Nanobody variants against a DUF2635 domain-containing protein

The target was a DUF2635 domain-containing protein from Desulfovibrionales, and the binder was a nanobody. Residues in both are numbered sequentially along the chains shown here.

Target sequence: MAQNTLYLKPAKGRVVRDPRDGKALPEHGKPVLATSYWTRRLRDGDVEKTTAQAVKKAEDALAKIAKEE

Starting nanobody, the first reference: QVQLQESGGGLVQPGGSLRLSCAASGSISSTNAMGWYRQTPGNQRELVATILSDERRVYADSLKGRFTISRENAENTVYLQMNSLKPEDTAIYYCKYYSISEAGEITPYWGQGTQVTVSS

In silico complex, binder last:
């Protein structure tokens, strides 16, 4: 079976941690595997779907700021 | 669209500490960065520290260990803790806010600055 990737971000006002590394999801989102953990977080309204394009745009902008210092 | 209110500057003796605060209001984006720059007369503004909305922190190399940037989660307020202050740290400290649109456009905003003076 092909693995499914979701791009998820925390719902407004939520802090949601990834159990794999213990780090909070970035406000702009990141790719995750469509596991039962993330499917449940999505169903319960703790996270929202976003897109690969939206995540890339946010990450490119943040990287530019971090580099220009 | 974005207003920045700085506070916490003032006069302090060498070796002392100060904590600067900057509150952002208005059209706040969820993807953003906030930070501090400083400027002495006749020189360009130089980076002190920046904190990104993904929690990465960037410091000027010469200031590592003495200055710590932090921000409150879900708040639009950034803090700069300055320890072991030296006369060379005397400058106007400016808050900077980077708004990042959904299209990835970066728009900078500057505060009016707060004076920090380190002198006996």
């Amino acid at each position: 079976m092909a693995q499914n990737t979701l791009y998820l971000k925390p719902a407004k006002g939520r802090v949601v941690r990834d159990p794999r590394d213990g780090k909070a999801l970035p406000e702009h989102g990141k790719p995750v595997l469509a596991t039962s953990y993330w499917t449940r977080r999505l169903r319960d309204g703790d996270v929202e779907k976003t897109t690969a394009q939206a995540v890339k745009k946010a990450e490119d902008a943040l990287a530019k700021i971090a580099k220009e210092e | 669209q974005v207003q920045l209110q700085e506070s916490g500057g003032g006069l302090v003796q060498p070796g002392g500490s100060l904590r600067l605060s900057c509150a952002a209001s208005g059209s706040i984006s969820s993807t953003n960065a906030m930070g501090w720059y400083r400027q002495t007369p006749g020189n360009q503004r130089e980076l002190v520290a920046t904190i990104l909305s993904d929690e990465r922190r960037v410091y000027a190399d010469s200031l590592k260990g003495r200055f710590t940037i932090s921000r409150e989660n879900a708040e639009n307020t950034v803090y700069l803790q300055m320890n072991s202050l030296k006369p060379e740290d005397t400058a106007i400290y400016y808050c900077k806010y980077y708004s990042i649109s959904e299209a990835g456009e970066i728009t900078p905003y500057w505060g009016q600055g707060t004076q920090v003076t380190v002198s006996s």

None of these nanobodies was made or tested in a laboratory; the structures are computed, and every effect on binding is a prediction.

The first variant carried G104S, in CDR3. It was predicted to be deleterious, so G104 stayed. The glycine had made only slight contact with target K57 and A61. The serine side chain hydrogen-bonded to the backbone of K57 and packed against that residue, but binder T31 lost its packing on target A58, and binder D54 came close to target E59. Those two negative charges may have repelled each other, offsetting the new hydrogen bond.

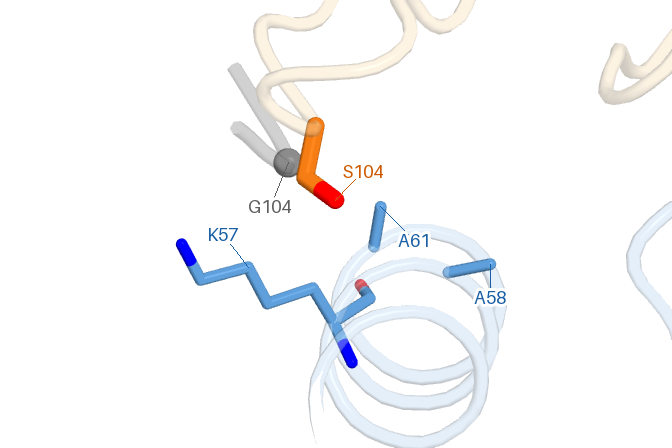
G104S, with the old side chain gray, the new one orange, and target residues K57, A58 and A61 blue. Throughout, dashed lines are the polar contacts of just the one model drawn; the text follows the consensus of the predictions, so the two can differ.

The next variant carried S30M, in CDR1. It was predicted to be neutral, and the reference kept S30. Serine had made only marginal contact with target E27, whereas methionine packed against it. Methionine is larger and more flexible, which may explain the added contact, but the gain did not translate into a better predicted score.

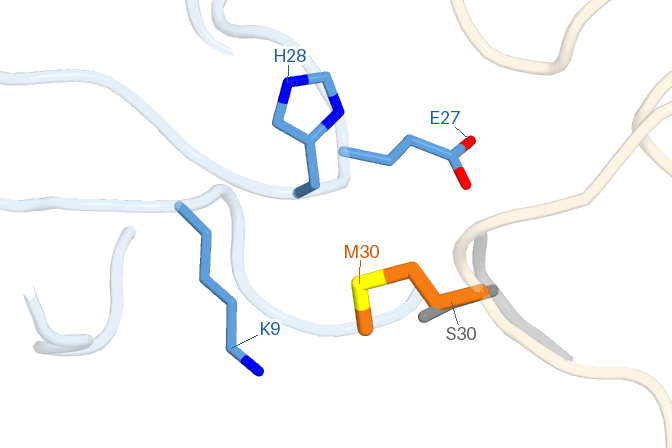
S30M, with target residues K9, E27 and H28 drawn.

Y98F changed a CDR3 residue that packed on target I65. This variant scored below the reference in the predictions, and Y98 was retained. The mutation removes only a hydroxyl group and keeps the aromatic ring. The model did not settle on a reliable placement for the variant, so its contacts could not be compared, and the old contact with I65 does not by itself explain the loss.

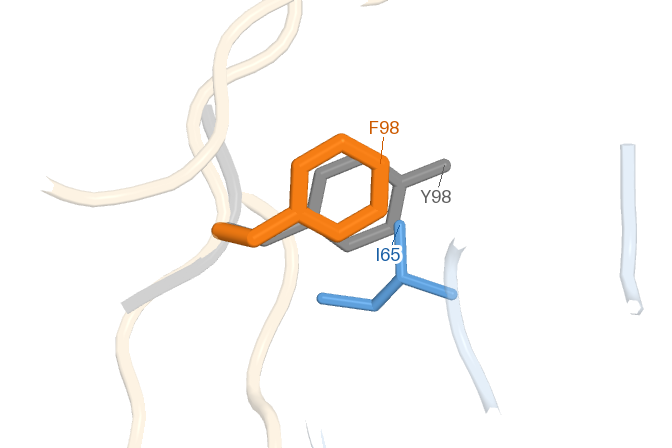
Y98F laid onto the earlier design's pose, with target residue I65 drawn.

E55Y + G104V paired a CDR2 mutation with one in CDR3. The pair was predicted to be strongly deleterious, and neither was kept. In the reference, E55 had no lasting contact with the target and G104 only grazed K57 and A61. The predicted complex was too uncertain to show what the new side chains did. Valine's extra bulk at 104 may have been hard to accommodate, but this variant could not separate its effect from that of Y55.

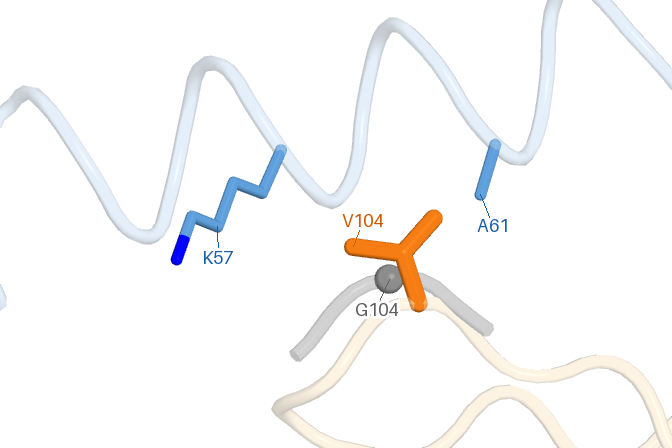
G104V, with target residues K57 and A61 drawn.

N32L + M34R + V58L placed two mutations in CDR1 and one in CDR2. The variant was predicted to be beneficial and became the reference. N32 had barely met target L62; L32 packed on A58, L62 and I65. M34 had lacked a steady contact, while R34 formed a salt bridge with target E27. L58 kept the packing of V58 on A66 and E69. The nanobody also shifted, bringing binder S53 into hydrogen bonds with E27 and H28 and binder R71 into a salt bridge with E27. A nonpolar side chain on a nonpolar patch and a positive one beside a glutamate are both plausible contributors, but the three effects were not separated.

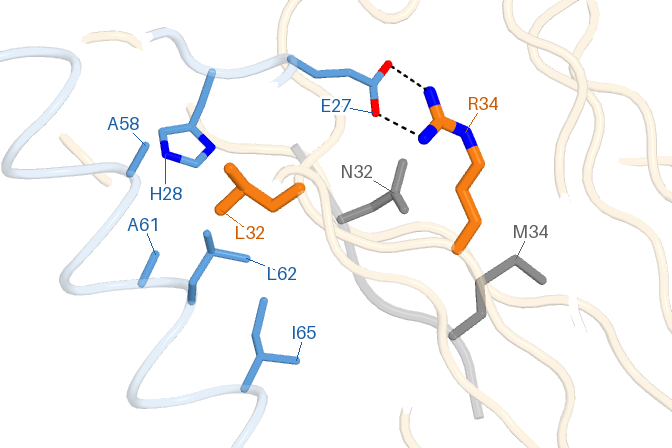
N32L + M34R, with target residues E27, H28, A58, A61, L62 and I65 drawn.

S53L altered a CDR2 residue on the new reference. It was predicted to be strongly deleterious, and S53 remained. The serine had shared a backbone-to-backbone hydrogen bond with target E27 and another hydrogen bond with H28. Leucine packed on both residues but made neither bond, and the salt bridge from binder R34 to E27 disappeared as well. Leucine's side chain cannot hydrogen-bond, so packing was probably a poor substitute here.

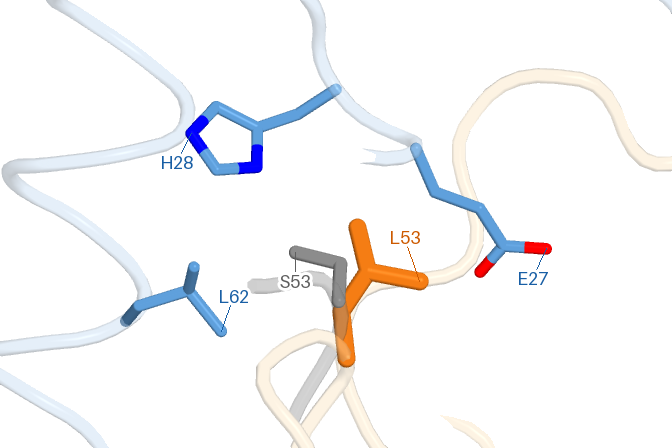
S53L, with target residues E27, H28 and L62 drawn.

A103E introduced a negative charge in CDR3. The prediction was neutral, and A103 stayed in the reference. Both the alanine and the glutamate only brushed target K57. Opposite charges could in principle attract, but no salt bridge appeared in the model, which fits the unchanged score.

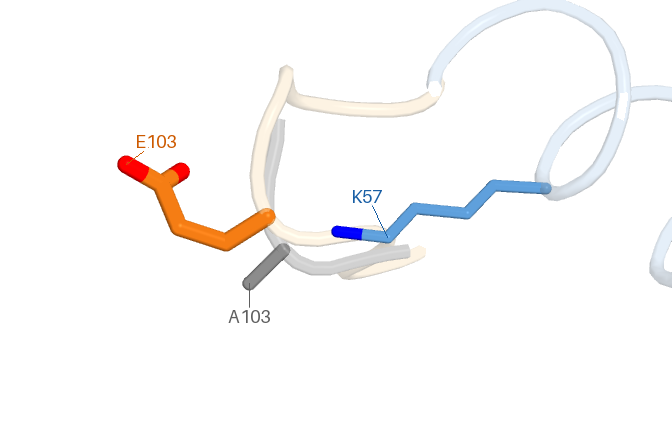
A103E, with target residue K57 drawn.

Y98V returned to the CDR3 position tested earlier as phenylalanine. Here the mutation scored level with the reference, which kept Y98. The tyrosine had packed on target I65, while the smaller valine only skimmed it. Nearby, the backbone hydrogen bond to K57 passed from binder E102 to A103, and binder I106 lost its packing on A61. These changes may have balanced out. Since valine has neither a ring nor a hydroxyl, neither feature seemed essential in this reference, though F98 had been tried in a different one.

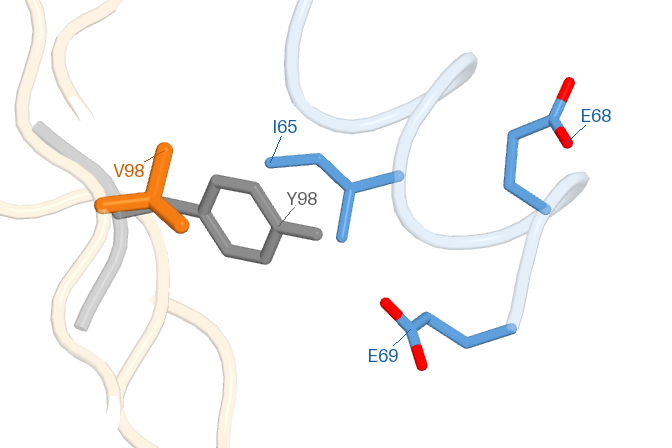
Y98V, with target residues I65, E68 and E69 drawn.

L32W + R34K changed two neighboring parts of CDR1. Together they were predicted to be strongly deleterious, and the reference kept L32 and R34. L32 had packed on target A58, L62 and I65, and R34 had paired with E27. No dependable arrangement emerged for the variant, so the fate of these contacts is unknown. Lysine preserves the positive charge, while tryptophan is much bulkier than leucine; crowding at 32 is possible, but the pair does not assign the loss to either mutation.

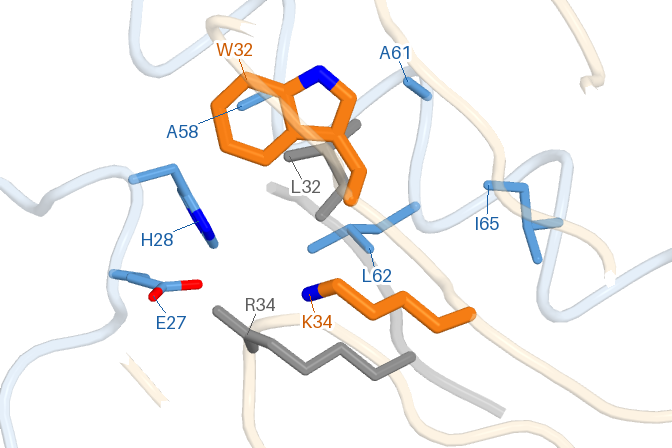
L32W + R34K, with target residues E27, H28, A58, A61, L62 and I65 drawn.

L52Y + S53G + G104A combined two CDR2 mutations with one in CDR3. The variant was predicted to be deleterious, leaving the reference unchanged. Y52 kept the packing of L52 on target L62, and added packing on A66 and a hydrogen bond to E69. G53 retained the backbone bond with E27 but lost the one to H28, as expected for a residue without a side chain. A104 packed on K57, yet binder E102 lost its backbone hydrogen bond there. The losses may have outweighed the gains, but no single mutation can be blamed.

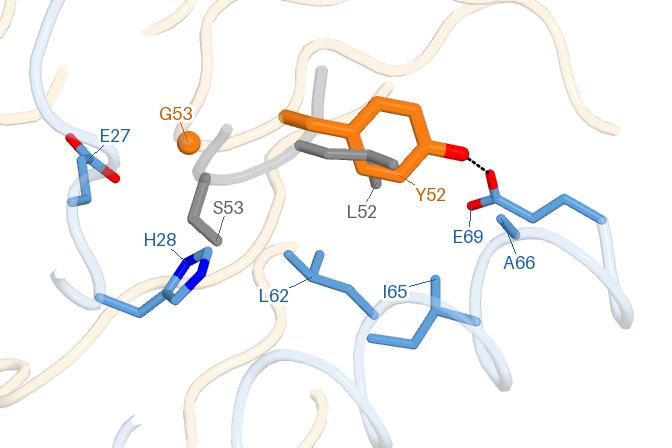
L52Y + S53G, with target residues E27, H28, L62, I65, A66 and E69 drawn.

I100W enlarged a CDR3 side chain that packed on target K57. It scored below the reference in the predictions, so I100 was kept. Tryptophan touched more of the target, packing on A54, K57 and A58, and binder Y98 gained a hydrogen bond to E69. The listed contacts therefore do not explain the drop. Tryptophan's bulk may carry a cost that they do not reveal.

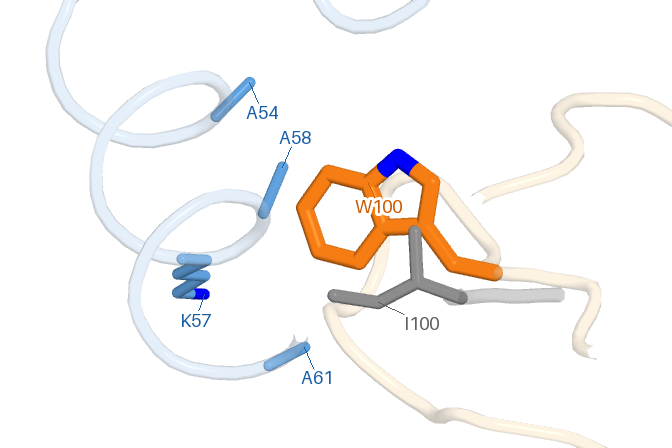
I100W, with target residues A54, K57, A58 and A61 drawn.

L32N restored the starting residue at this CDR1 position while leaving R34 and L58 in place. The variant was predicted to be strongly deleterious, and L32 stayed. The leucine had packed on target A58, L62 and I65. With asparagine, the model gave no placement firm enough to interpret. A polar side chain is a poor match for that largely nonpolar patch, which may be why the reversal was so costly.

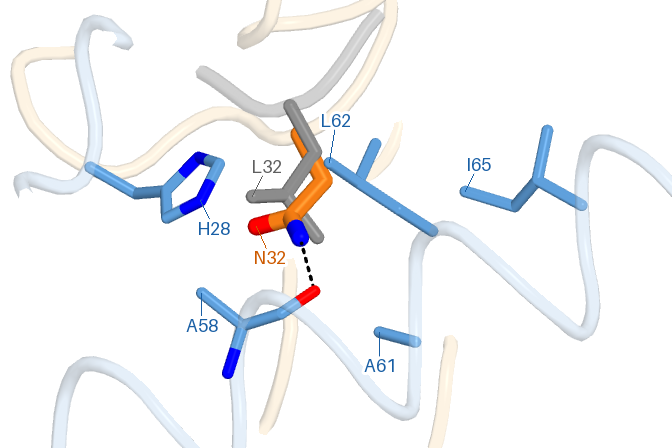
L32N, with target residues H28, A58, A61, L62 and I65 drawn.

S30M + Y98K joined a CDR1 mutation to one in CDR3. The pair was predicted to be beneficial, and both mutations entered the reference. S30 had no steady contact, whereas M30 packed on target E27 and H28. K98 kept the packing of Y98 on I65 and added salt bridges with E68 and E69. Lysine's positive charge suits those two glutamates. S30M alone had been neutral in the starting design, but Y98K was not tested alone, so the gain belongs to the pair.

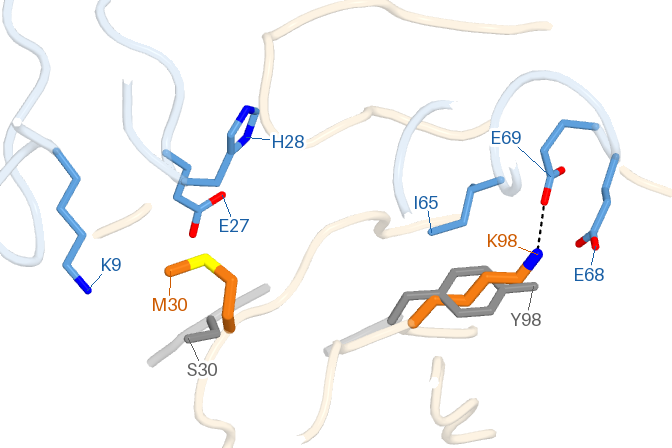
S30M + Y98K, with target residues K9, E27, H28, I65, E68 and E69 drawn.

L32N was then tried on this updated reference. Again it was predicted to be strongly deleterious, and again L32 remained. This time the model showed the change: leucine's packing on target A58, A61, L62 and I65 shrank to faint contact with L62 and I65. Binder R34 lost its salt bridge with E27, S53 its backbone hydrogen bond with the same residue, and A33 its packing on I65. The loss of a nonpolar anchor probably loosened its surroundings too.

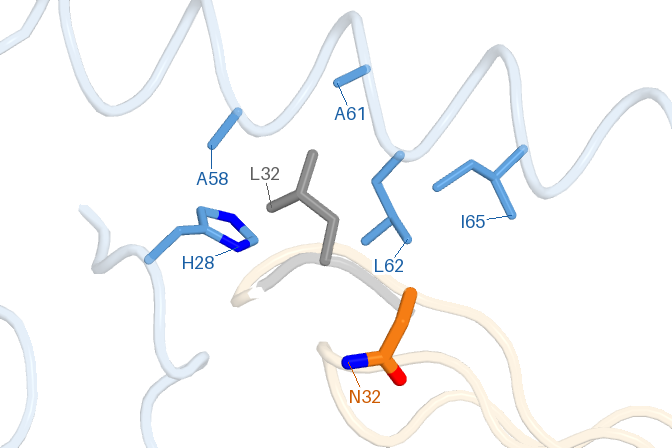
L32N on the updated reference, with target residues H28, A58, A61, L62 and I65 drawn.

M30S + D54Q + E55Y changed one CDR1 residue and two in CDR2. This variant scored far below the reference in the predictions, and none of the three was adopted. M30 had packed on target E27 and H28; S30 only grazed K9. D54 had packed on L62, while Q54 packed on P26 instead. Y55 gained packing on A24, where E55 had no steady contact. Replacing methionine with the smaller serine probably cost some packing, but the combination left the source of the loss open.

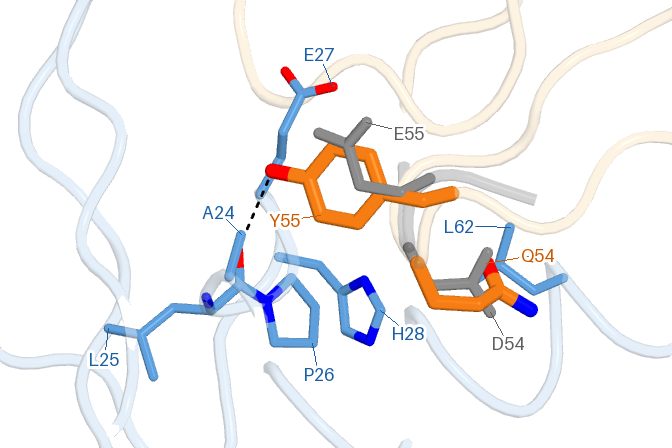
D54Q + E55Y, with target residues A24, L25, P26, E27, H28 and L62 drawn.

E55Y was next tested alone in CDR2. It was predicted to be beneficial and joined the reference. E55 had made no stable contact; Y55 packed on target A24 and E27, and its side chain hydrogen-bonded to the backbone of L25. Tyrosine offers both an aromatic ring and a polar hydroxyl, which may suit this loop. The result also suggests that the previous variant's loss came from M30S, D54Q or their combination with Y55, not from Y55 by itself.

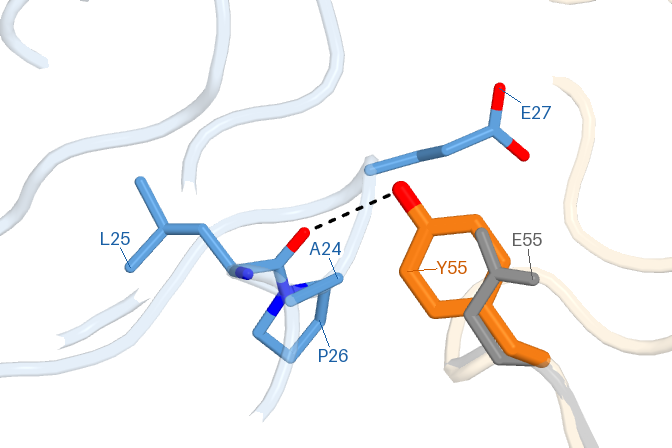
E55Y, with target residues A24, L25, P26 and E27 drawn.

T50K lengthened another CDR2 side chain. The variant was predicted to be beneficial, and K50 was carried forward. T50 had only skimmed target E69, while the lysine side chain hydrogen-bonded to the backbone of I65 and E68. Binder L52 and L58 gained packing on A66, although L58 lost its packing on E69 and binder Y37 lost a hydrogen bond to that residue. Lysine's longer, polar side chain probably made the new backbone contacts possible, and they appeared to outweigh the losses.

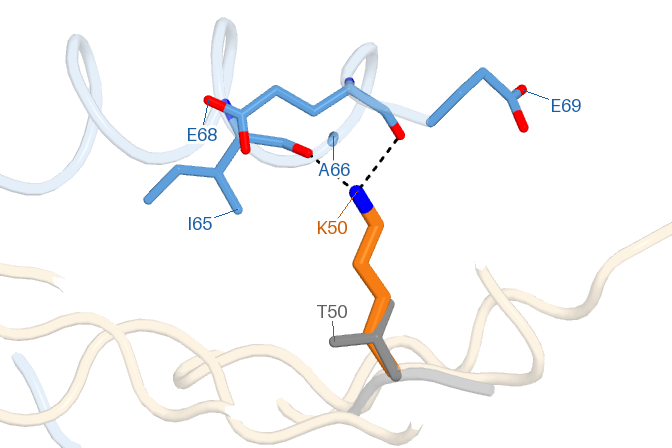
T50K, with target residues I65, A66, E68 and E69 drawn.

R34N + Y55I + I100W changed CDR1, CDR2 and CDR3 together. The variant was predicted to be strongly deleterious, and all three reference residues stayed. N34 made no steady contact where R34 had formed a salt bridge with target E27. I55 barely reached A24, losing Y55's packing on A24, L25, P26 and E27 and its hydrogen bond to the backbone of L25. W100 kept the packing on K57 and added A61. Losing arginine's charge and tyrosine's ring and hydroxyl probably hurt, but the shares of the three mutations remain unknown.

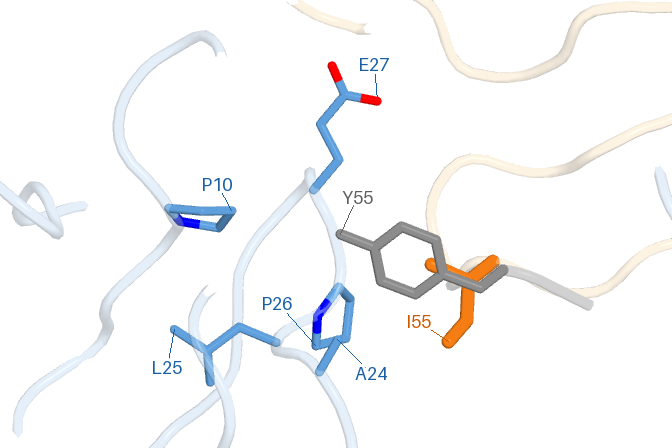
Y55I, with target residues P10, A24, L25, P26 and E27 drawn.

The best design overall was the T50K variant. Relative to the starting nanobody it carried S30M + N32L + M34R + T50K + E55Y + V58L + Y98K, and it was predicted to score far above that start.

Final nanobody: QVQLQESGGGLVQPGGSLRLSCAASGSISMTLARGWYRQTPGNQRELVAKILSDYRRLYADSLKGRFTISRENAENTVYLQMNSLKPEDTAIYYCKYKSISEAGEITPYWGQGTQVTVSS

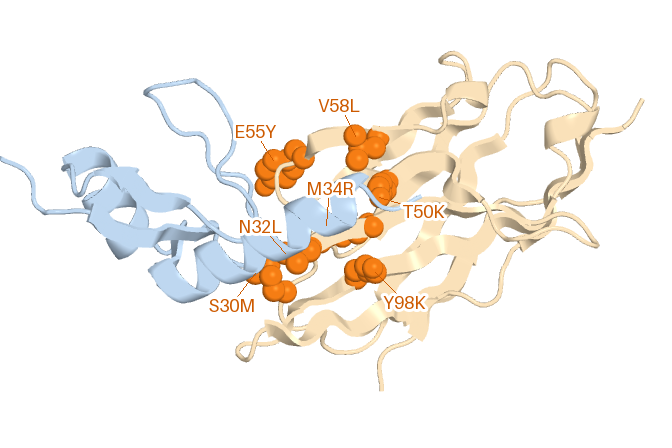
The whole final complex, with the target pale blue, the binder pale orange, and side chains that differ from the start shown as orange spheres.

The predictions favor a nanobody that matches three features of this target. The first is the nonpolar helical patch around A58, L62, I65 and A66. Position 32 should be a fitting nonpolar side chain such as leucine; asparagine was costly there twice, and tryptophan failed in a pair. Leucines at 52 and 58 also pack on this patch, though V58L was never isolated.

The second is the loop from A24 to H28. Tyrosine at 55 is the best-supported choice, since it helped on its own. Serine at 53 should stay, because it hydrogen-bonds with E27 and H28 and leucine there was strongly unfavorable. Arginine at 34 suits the negative charge of E27, but its mutations always came with others. Methionine at 30 adds packing; its benefit was seen only alongside K98.

The third is the chain end around I65, E68 and E69. Lysine at 50 was favored by itself, through hydrogen bonds to the target's backbone. Lysine at 98 can pair with the glutamates, again with its benefit known only beside M30.

In the rest of CDR3, the predictions favor restraint. Isoleucine at 100 should not be exchanged for tryptophan, even though tryptophan touches more of the target. Glycine at 104 is best left alone: serine was unfavorable by itself, and alanine and valine appeared only in losing combinations. More contact did not always mean a better prediction; the contacts worth keeping were those whose size, charge and polarity matched the target residue beside them.